# Fitting an antibody to an EVE domain

A tryptophan in a loop marks this site on an EVE domain-containing protein from Alphaproteobacteria. Beside it lie largely hydrophobic strands, bordered by polar residues.

The target sequence: MSSAPRAWAGASTSSKSWAQPDGSTYWDGVRNYQAANNMKKMKKGEKAFLYHSVTEKQIVGVMEVTREYYPDHTDASGRFGMVDVKPLAPVTRFVTLAQIKTESKLEDLALVRQSRLSVLPIAATHWKILCKMAGMKT

The starting antibody Fv, with heavy and light variable domains: VH: QVQLVQSGAEVKKPGASVKVSCKAFGYNFTSFFIHWVRQAPGQGLEWVGWIFASNGLTNYAQKFQGRVTMTRDTSISTAYMELSRLRSDDTAVYYCARAGFFRFYLDIWGQGTMVTVSS VL: DIQMTQSPSSVSASVGDRVTIACRASESISNYLNWYQQRPGKAPQLLIYAASNLQSGVPSRFSGSGSGTDFTLTINSLQPEDFATYYCQQGMSLPLTFGGGTKLEIK

Structure prediction before any mutation:
Amino acid sequence: MSSAPRAWAGASTSSKSWAQPDGSTYWDGVRNYQAANNMKKMKKGEKAFLYHSVTEKQIVGVMEVTREYYPDHTDASGRFGMVDVKPLAPVTRFVTLAQIKTESKLEDLALVRQSRLSVLPIAATHWKILCKMAGMKT
Amino acid sequence: QVQLVQSGAEVKKPGASVKVSCKAFGYNFTSFFIHWVRQAPGQGLEWVGWIFASNGLTNYAQKFQGRVTMTRDTSISTAYMELSRLRSDDTAVYYCARAGFFRFYLDIWGQGTMVTVSS
Amino acid sequence: DIQMTQSPSSVSASVGDRVTIACRASESISNYLNWYQQRPGKAPQLLIYAASNLQSGVPSRFSGSGSGTDFTLTINSLQPEDFATYYCQQGMSLPLTFGGGTKLEIK
């Protein structure tokens, strides 16, 4: 069975600015090696859920990777990188972490099991379930 | 200053179409949504739909599906709402309003466009 | 669709009074409740977003509270410019839906 394109989730606060002319922005500030290694696997055109962490704890939209992993200019050490993303579509219904936790088919989702991981892969089956919860097409 | 400026009032007969414009000033138009909300005389607010200015993606309330078309022209930072097959109960003030991508609150509103549908 | 019920539909009050307006959602909307003020003949203006955050330029006499299904807007020490219609709106899911409004009138 053909799998959906590789998909991701990324956590950020709700204040991100879309300042570049094509509507994209760099996804900076990753300082966890597991999150950085996940980010290195992202390919241009792949999709990611945007998760607003900390206070809101919910999926709010889908982004598209527009530039693959490159040095994070905010990291003086030179150890970490970033990707660029642009907004692709908002959800039609926010999907809260609480709602995700009640769904048994998502129990293995890293967003649930590794709540401090800011960039994680999403399996095709989980992607479909999350899209349905968000009122979106896969 | 951030603002949305709408086209002027329209008087239409039943069965006609109307196209309302909404020009944005003072911000990056392609980074935001334009929502359309209407208000019949003496009534409350009713959401019509939105357009994402960057890519033209739209979402319409079911009530208007098939009669409304939302478009934009990024070269002049302008959004449009066209409503066809007008009926008398489409008489309302039509507002455009801005929203950010990740939240559904409407932080800047246009002045409104009165559309009157009468025989 | 998420239905929003506002109460009261109208209230008469005097300058200096404290007024509260209630808004109830038909299902949980977390804190995604927004409040708008509409003066006669004018467009709505955002007052409060995400239940309790004042929009820039909004006087501190306005406050919002609540989460889940029950929310309130409070206006402390009413001023003449506060006599308007107030709408709540859920921002949890599409379609966006508004309460029926509360008309605040001078006594």
């Amino acid at each position: 069975m053909s799998s959906a394109p590789r998909a991701w989730a990324g956590a950020s606060t709700s204040s991100k600015s879309w300042a570049q002319p094509d509507g994209s922005t760099y996804w900076d500030g990753v300082r966890n090696y597991q999150a950085a290694n996940n980010m290195k696997k992202m390919k241009k055109g792949e999709k990611a859920f945007l998760y607003h962490s900390v206070t809101e704890k919910q999926i709010v939209g889908v982004m598209e990777v527009t530039r693959e992993y490159y040095p994070d200019h905010t990291d003086a050490s030179g150890r970490f990188g970033m990707v660029d993303v642009k907004p692709l579509a908002p959800v039609t219904r926010f999907v809260t972490l609480a709602q995700i936790k009640t769904e048994s088919k998502l129990e293995d989702l890293a967003l649930v099991r590794q709540s401090r991981l800011s960039v994680l892969p999403i399996a095709a089956t989980h992607w479909k379930i999350l899209c349905k919860m968000a009122g979106m097409k896969t | 200053q951030v603002q949305l400026v709408q086209s002027g009032a329209e008087v239409k007969k039943p069965g006609a179409s109307v196209k309302v414009s909404c020009k944005a000033f003072g911000y990056n138009f392609t980074s935001f949504f334009i929502h359309w909300v209407r208000q019949a005389p003496g009534q409350g607010l009713e959401w019509v739909g939105w357009i994402f200015a960057s890519n033209g993606l739209t979402n319409y309330a079911q009530k208007f599906q098939g009669r409304v078309t939302m478009t934009r022209d990024t070269s002049i930072s302008t959004a449009y709402m066209e409503l066809s097959r007008l009926r008398s109960d489409d008489t309302a003030v039509y507002y455009c309003a801005r929203a950010g991508f990740f939240r559904f609150y409407l932080d800047i509103w246009g002045q409104g466009t009165m559309v009157t549908v009468s025989s | 669709d998420i239905q929003m019920t506002q109460s009261p539909s109208s209230v008469s009050a005097s300058v200096g009074d404290r007024v509260t307006i209630a808004c109830r959602a038909s299902e949980s909307i977390s804190n995604y409740l927004n409040w708008y003020q509409q003066r006669p003949g004018k467009a709505p203006q955002l007052l409060i977003y995400a239940a309790s955050n004042l929009q820039s330029g909004v006087p501190s006499r306005f406050s919002g509270s609540g989460s889940g299904t029950d929310f309130t807007l409070t206006i402390n020490s009413l001023q003449p410019e506060d006599f308007a219609t107030y709408y709540c709106q859920q921002g949890m899911s599409l379609p966006l839906t508004f309460g029926g409004g509360t008309k605040l009138e001078i006594k």

All structures and binding effects here come from computation, not experiment. Residues are numbered sequentially along each chain, not by an antibody scheme. Each round edits the parent, meaning the best design so far.

## Round 1: Tryptophan in place of heavy Phe33, leucine in place of heavy Phe102

Problem: Heavy Phe33 in CDR-H1 rests on target Pro90, while heavy Phe102 in CDR-H3 meets target Trp18, Leu50, His52 and Val60. Are these edits favourable for binding?

Solution: No, they are predicted to be unfavourable, and the parent stays. No reliable bound structure emerges, so neither edit can be singled out.

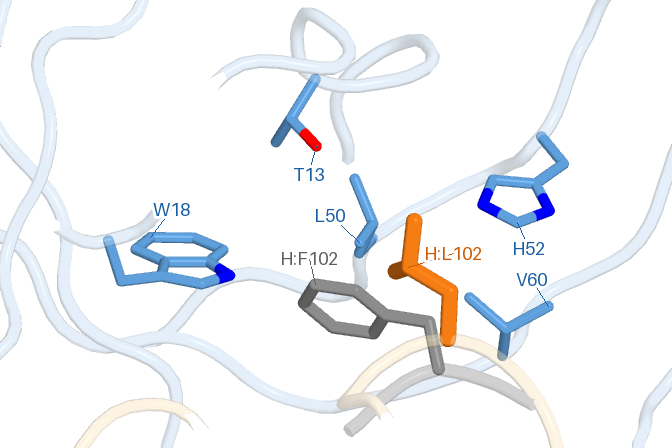
Leucine (orange) in place of heavy Phe102 (gray), with target residues including Trp18, Leu50 and His52 in blue. In every panel, a dashed line is a polar contact in that particular model; some don't hold up in repeat predictions, and the text doesn't count them.

## Round 2: Tyrosine in place of light Met92

Problem: Light Met92 in CDR-L3 forms a backbone-to-backbone hydrogen bond with target Phe94. If we introduce tyrosine, does binding go down?

Solution: Yes, predicted binding drops, so we keep the parent. The complex is too uncertain for its contacts to explain why.

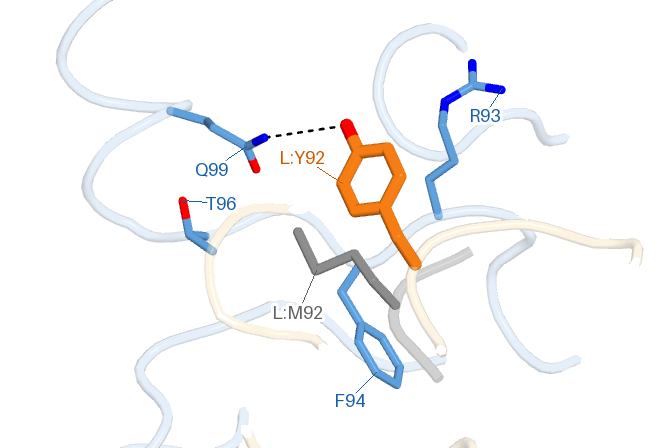
Tyrosine in place of light Met92, with target Arg93, Phe94 and Gln99.

## Round 3: Glycine in place of heavy Asn55, arginine in place of heavy Phe101

Problem: Heavy Asn55 in CDR-H2 hydrogen-bonds to the backbone of target Leu88, and heavy Phe101 in CDR-H3 covers target Pro87, Ala89 and Pro90. Do these edits push affinity up or down?

Solution: Down, by prediction, and both are discarded. The binder cannot be placed with confidence. Losing a hydrogen bond could hurt, as could putting a charge against a nonpolar patch.

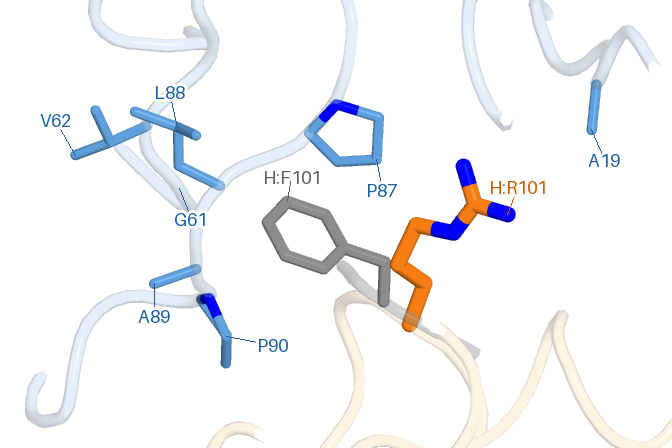
Arginine in place of heavy Phe101, with target Pro87, Ala89 and Pro90.

## Round 4: Tyrosine in place of both heavy Arg103 and light Met92

Problem: Heavy Arg103 in CDR-H3 hydrogen-bonds to target Ser14 and forms a salt bridge with target Glu56. Light Met92 pairs backbones with target Phe94. Assume both become tyrosine. Is binding predicted to drop?

Solution: Yes, it is predicted to drop, and the parent stands. There is no dependable structure to inspect. Since the light edit already hurt alone, the cost of losing arginine remains unknown.

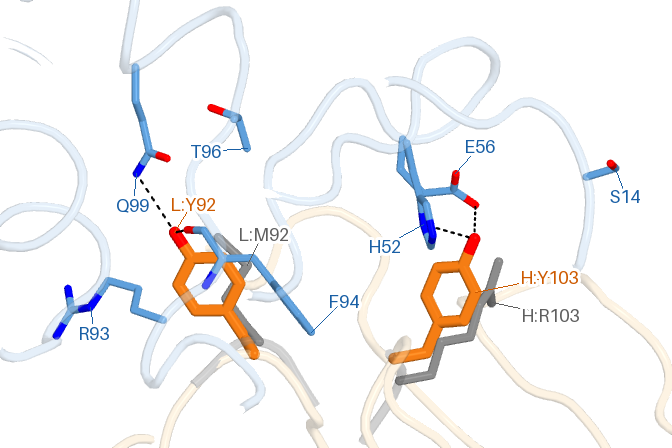
Tyrosines in place of heavy Arg103 and light Met92, with target Ser14, Glu56 and Phe94.

## Round 5: Valine in place of heavy Phe101

Problem: The ring of heavy Phe101 lies against target Pro87, Ala89 and Pro90. Is the smaller valine a favourable change?

Solution: Yes, the predicted gain is large, and this becomes the parent. Valine touches target Trp18 and Pro87, and neighbouring heavy Phe102 now reaches that proline too. A compact hydrophobic side chain probably lets CDR-H3 settle more snugly.

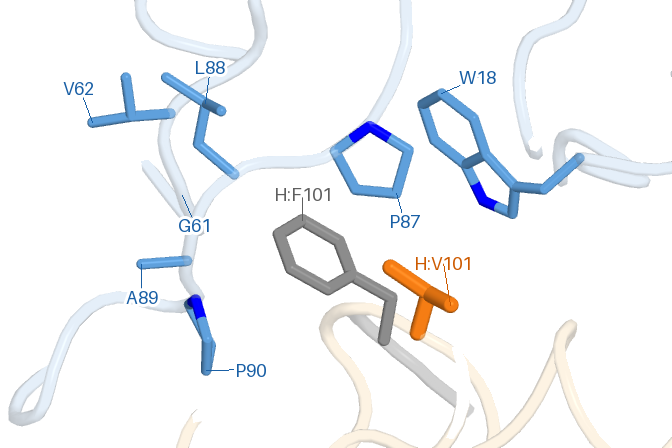
Valine in place of heavy Phe101, with target Trp18, Pro87 and Pro90.

## Round 6: Arginine in place of light Gly91

Problem: Light Gly91 in CDR-L3 only grazes target Phe94. If we introduce arginine, does binding go down?

Solution: Yes, computed binding falls, so glycine stays. Arginine leans on target Phe94 and hydrogen-bonds to the backbone of target Val91. Heavy Phe104 gains contact with target Val60, and heavy Arg103 bonds to the backbone of target Ser14 but loses its salt bridge to target Glu56. That loss, or the cost of accommodating a bulky charge, may outweigh the additions.

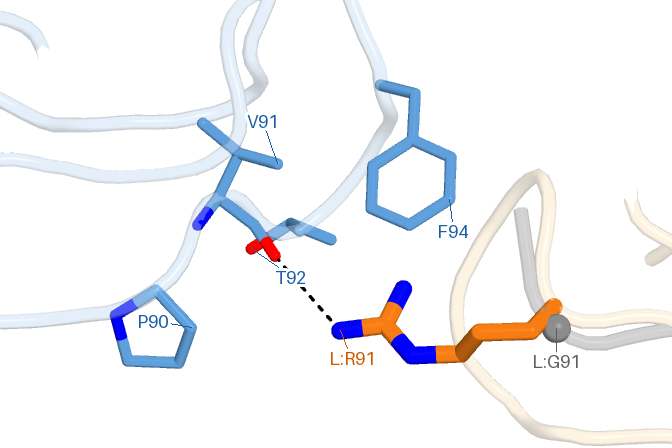
Arginine in place of light Gly91, with target Val91 and Phe94.

## Round 7: Asparagine in place of light Tyr32

Problem: Light Tyr32 in CDR-L1 hydrogen-bonds to target Gln58 and presses against both it and target Phe94. Does asparagine push affinity up or down?

Solution: Up, by prediction, and the edit joins the parent. Asparagine keeps the hydrogen bond and the contact with target Phe94, while heavy Arg103 gains packing against target His52. The shorter side chain may do the same polar job with less crowding.

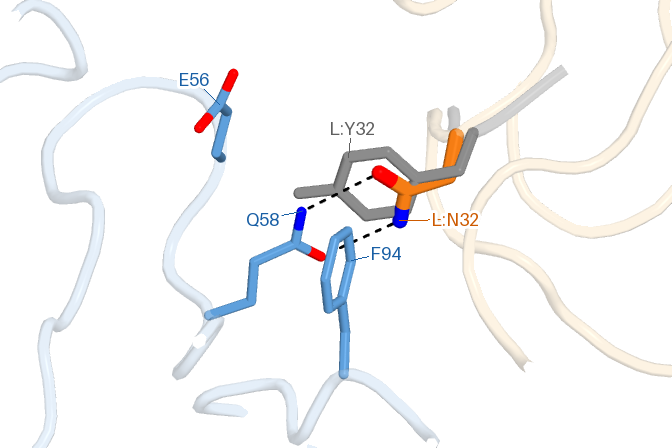
Asparagine in place of light Tyr32, with target Glu56, Gln58 and Phe94.

## Round 8: Threonine in place of heavy Asn28

Problem: Heavy Asn28 in CDR-H1 just brushes target Ala19. Assume threonine is introduced. Is binding predicted to drop?

Solution: No, it is predicted to stay level, and the parent is unchanged. Threonine brushes the same alanine, probably too lightly to matter.

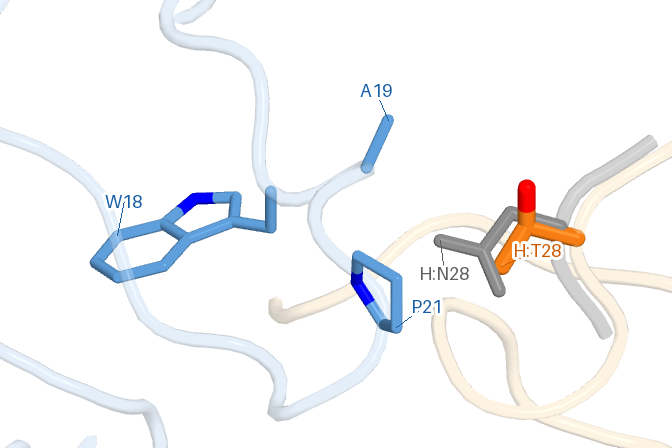
Threonine in place of heavy Asn28, with target Trp18, Ala19 and Pro21.

## Round 9: Tyrosine in place of both light Met92 and light Leu94

Problem: In CDR-L3, light Met92 and Leu94 pair backbones with target Phe94 and Thr92 respectively, and the leucine also rests on that threonine. Are two tyrosines favourable?

Solution: They are predicted to be neutral, and neither is kept. Those contacts survive, and light Tyr92 adds packing against target Phe94, plus hydrogen bonds to its backbone and to target Gln99. Backbone pairing may matter more than these extras. Light Tyr92 hurt in round 2, so its effect seems to depend on the surrounding sequence.

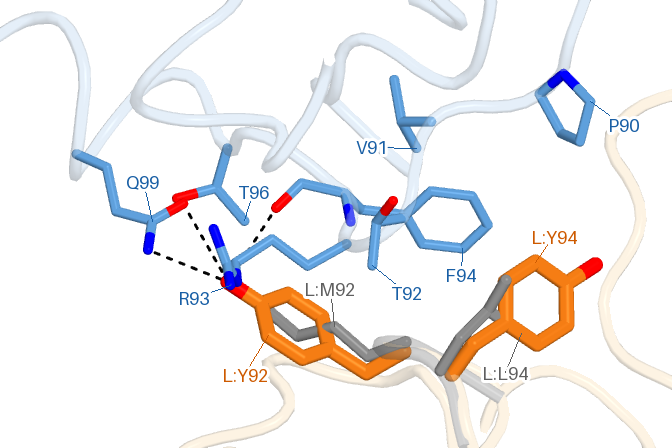
Tyrosines in place of light Met92 and Leu94, with target Thr92, Phe94 and Gln99.

## Round 10: Tryptophan in place of heavy Phe104

Problem: Heavy Phe104 in CDR-H3 sits against target Pro90 and Phe94. If we introduce tryptophan, does binding go down?

Solution: No, predicted binding holds steady, and the parent stays. The larger ring keeps target Phe94 but exchanges target Pro90 for Val91 and Thr92, apparently an even trade.

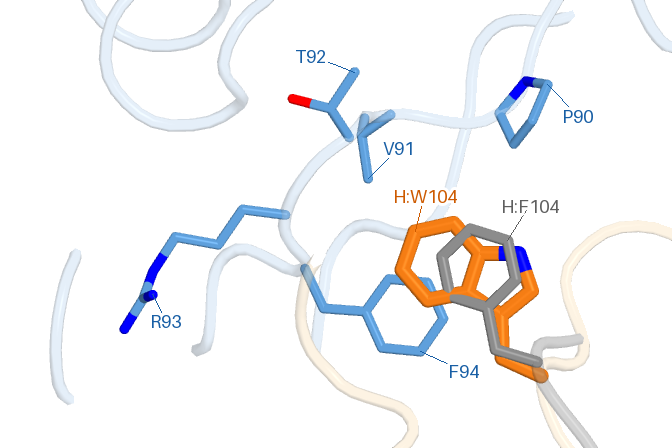
Tryptophan in place of heavy Phe104, with target Pro90, Val91, Thr92 and Phe94.

## Round 11: Histidine in place of light Asn31, asparagine in place of light Met92

Problem: Light Asn31 in CDR-L1 scarcely reaches target Thr55, and light Met92 pairs backbones with target Phe94. Do these edits push affinity up or down?

Solution: Neither, the prediction suggests, so we keep the parent. Histidine finds no lasting contact, and heavy Arg103 slips off target His52. Light Asn92 preserves the backbone bond, which plausibly needs no particular side chain.

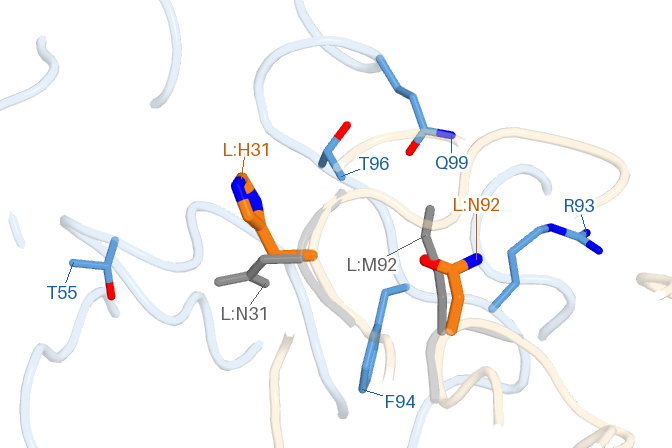
Histidine in place of light Asn31 and asparagine in place of light Met92, with target Thr55 and Phe94.

## Round 12: Glutamate in place of heavy Phe102

Problem: Heavy Phe102 now nestles among target Trp18, Leu50, Val60, Gly61, Met63, Pro87, Ala89 and Pro90. Assume it becomes glutamate. Is binding predicted to drop?

Solution: Yes, it is predicted to drop, and phenylalanine stays. Glutamate touches target Ser15, Trp18 and Leu50, and hydrogen-bonds to target Trp18, His52 and the Lys16 backbone. These bonds probably cannot repay the lost hydrophobic packing and the cost of stripping water from a charge.

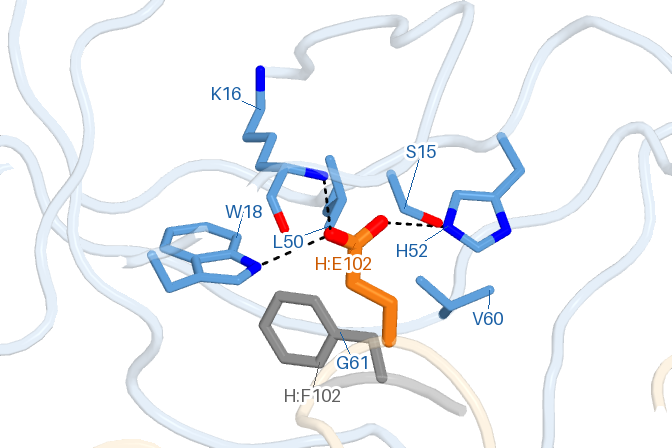
Glutamate in place of heavy Phe102, with target Lys16, Trp18, Leu50 and His52.

## Round 13: Leucine in place of heavy Ser31

Problem: Heavy Ser31 in CDR-H1 hydrogen-bonds to the backbone of target Trp18. Is leucine a favourable change?

Solution: It is predicted to be neither favourable nor harmful, and is not kept. Leucine trades the bond for packing against target Ala19, while heavy Arg103 loses its contact with target His52 and its bridge to target Glu56. The new packing may offset these losses, or they may cost little.

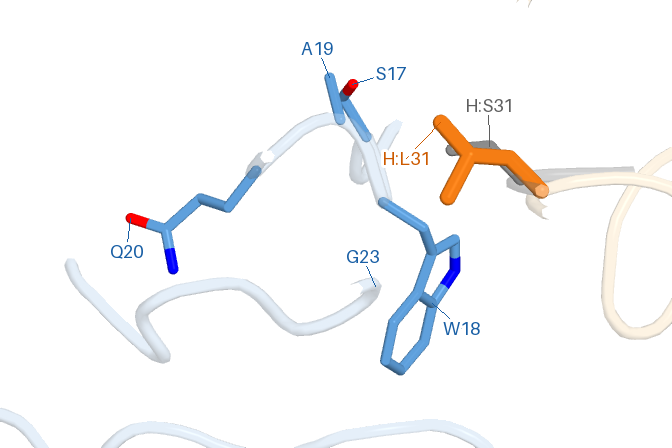
Leucine in place of heavy Ser31, with target Trp18, Ala19 and Gln20.

## Round 14: Methionine in place of heavy Phe52

Problem: Heavy Phe52 in CDR-H2 leans on target Pro87. If we introduce methionine, does binding go down?

Solution: No, modelled binding holds steady, and the parent remains. Methionine touches target Pro87 and Leu88, suggesting that a flexible hydrophobic chain can stand in for the ring.

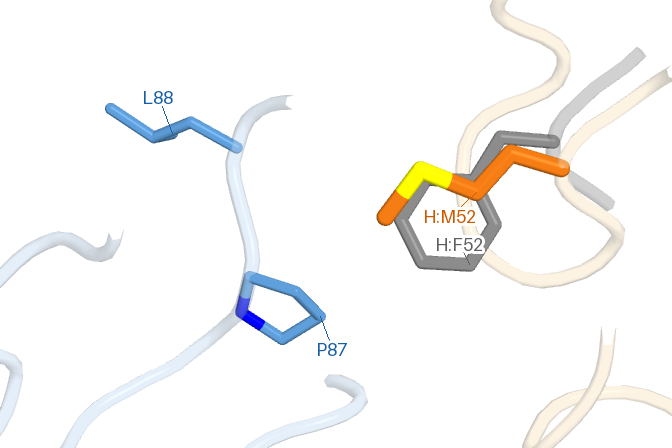
Methionine in place of heavy Phe52, with target Pro87 and Leu88.

## Round 15: Threonine in place of heavy Asn28, leucine in place of heavy Phe33

Problem: Heavy Asn28 skims target Ala19, and heavy Phe33 rests on target Pro90. Do these CDR-H1 edits push affinity up or down?

Solution: Up, by prediction, and both join the parent. Threonine meets target Pro21, and leucine keeps target Pro90. Heavy Ser31 now touches target Ala19 and moves its hydrogen bond from the backbone of target Trp18 to that of Gln20. Heavy Phe52 gains target Leu88, while heavy Leu57 leaves target Ala89 and heavy Val101 leaves target Trp18.

Threonine alone was neutral, so the smaller leucine may be what lets the loop resettle, though the two edits could be cooperating.

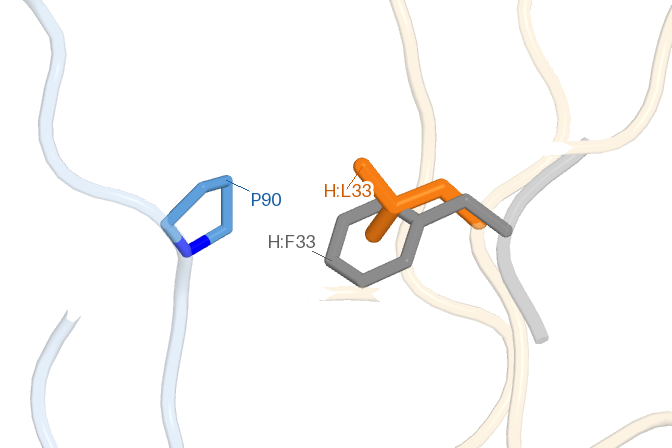
Leucine in place of heavy Phe33, with target Pro90.

## Round 16: Lysine in place of heavy Thr30

Problem: Heavy Thr30 in CDR-H1 makes only glancing contact with target Gln20. Assume lysine is introduced. Is binding predicted to drop?

Solution: No, it is predicted to stay level, and threonine stays. Lysine merely grazes target Pro21, probably remaining mostly in water.

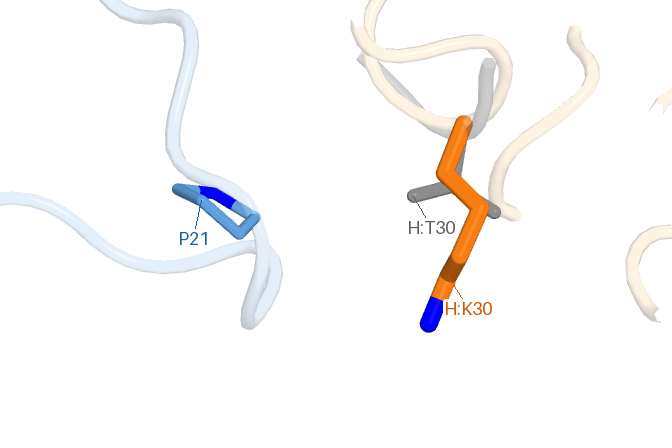
Lysine in place of heavy Thr30, with target Pro21.

## What this target wants from a binder

The best design carries heavy Thr28, Leu33 and Val101 with light Asn32, and is predicted to bind far better than the start, through a confidently modelled interface.

Its sequence: VH: QVQLVQSGAEVKKPGASVKVSCKAFGYTFTSFLIHWVRQAPGQGLEWVGWIFASNGLTNYAQKFQGRVTMTRDTSISTAYMELSRLRSDDTAVYYCARAGVFRFYLDIWGQGTMVTVSS VL: DIQMTQSPSSVSASVGDRVTIACRASESISNNLNWYQQRPGKAPQLLIYAASNLQSGVPSRFSGSGSGTDFTLTINSLQPEDFATYYCQQGMSLPLTFGGGTKLEIK

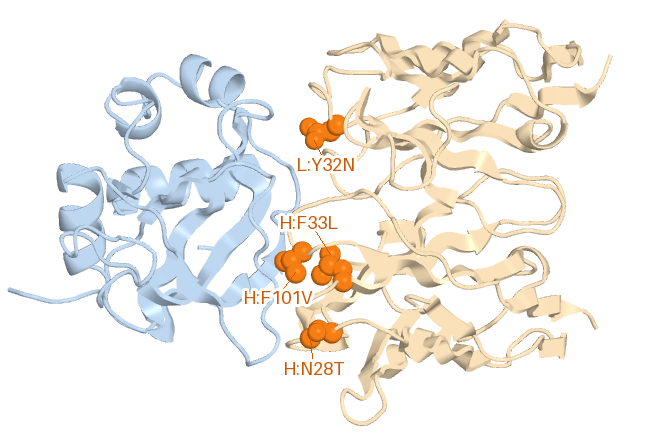
The whole final complex, with the target pale blue, the binder pale orange and side chains that differ from the start as orange spheres.

The predictions favour a hydrophobic centre. Heavy Phe102 sits among target Trp18, Leu50, Val60 and Met63, flanked by a compact nonpolar residue at heavy 101 and an aromatic at heavy 104. Heavy Leu33 and Trp50 cover target Pro90, and either phenylalanine or methionine at heavy 52 covers target Pro87.

Around that centre, they favour a small polar residue at light 32 bonding to target Gln58. The best design also pairs the backbones of light 92 and 94 with target Phe94 and Thr92, and bonds heavy Asn55 and Arg103 to the backbones of target Leu88 and Ser14, though neither heavy position is tested alone. Single edits at heavy 28, 30 and 31 make little predicted difference.

The predictions argue against glutamate at heavy 102, arginine at light 91, and bulky rings at heavy 101 or light 32. They favour side chains that fit the space and match its polarity over those that simply add contacts.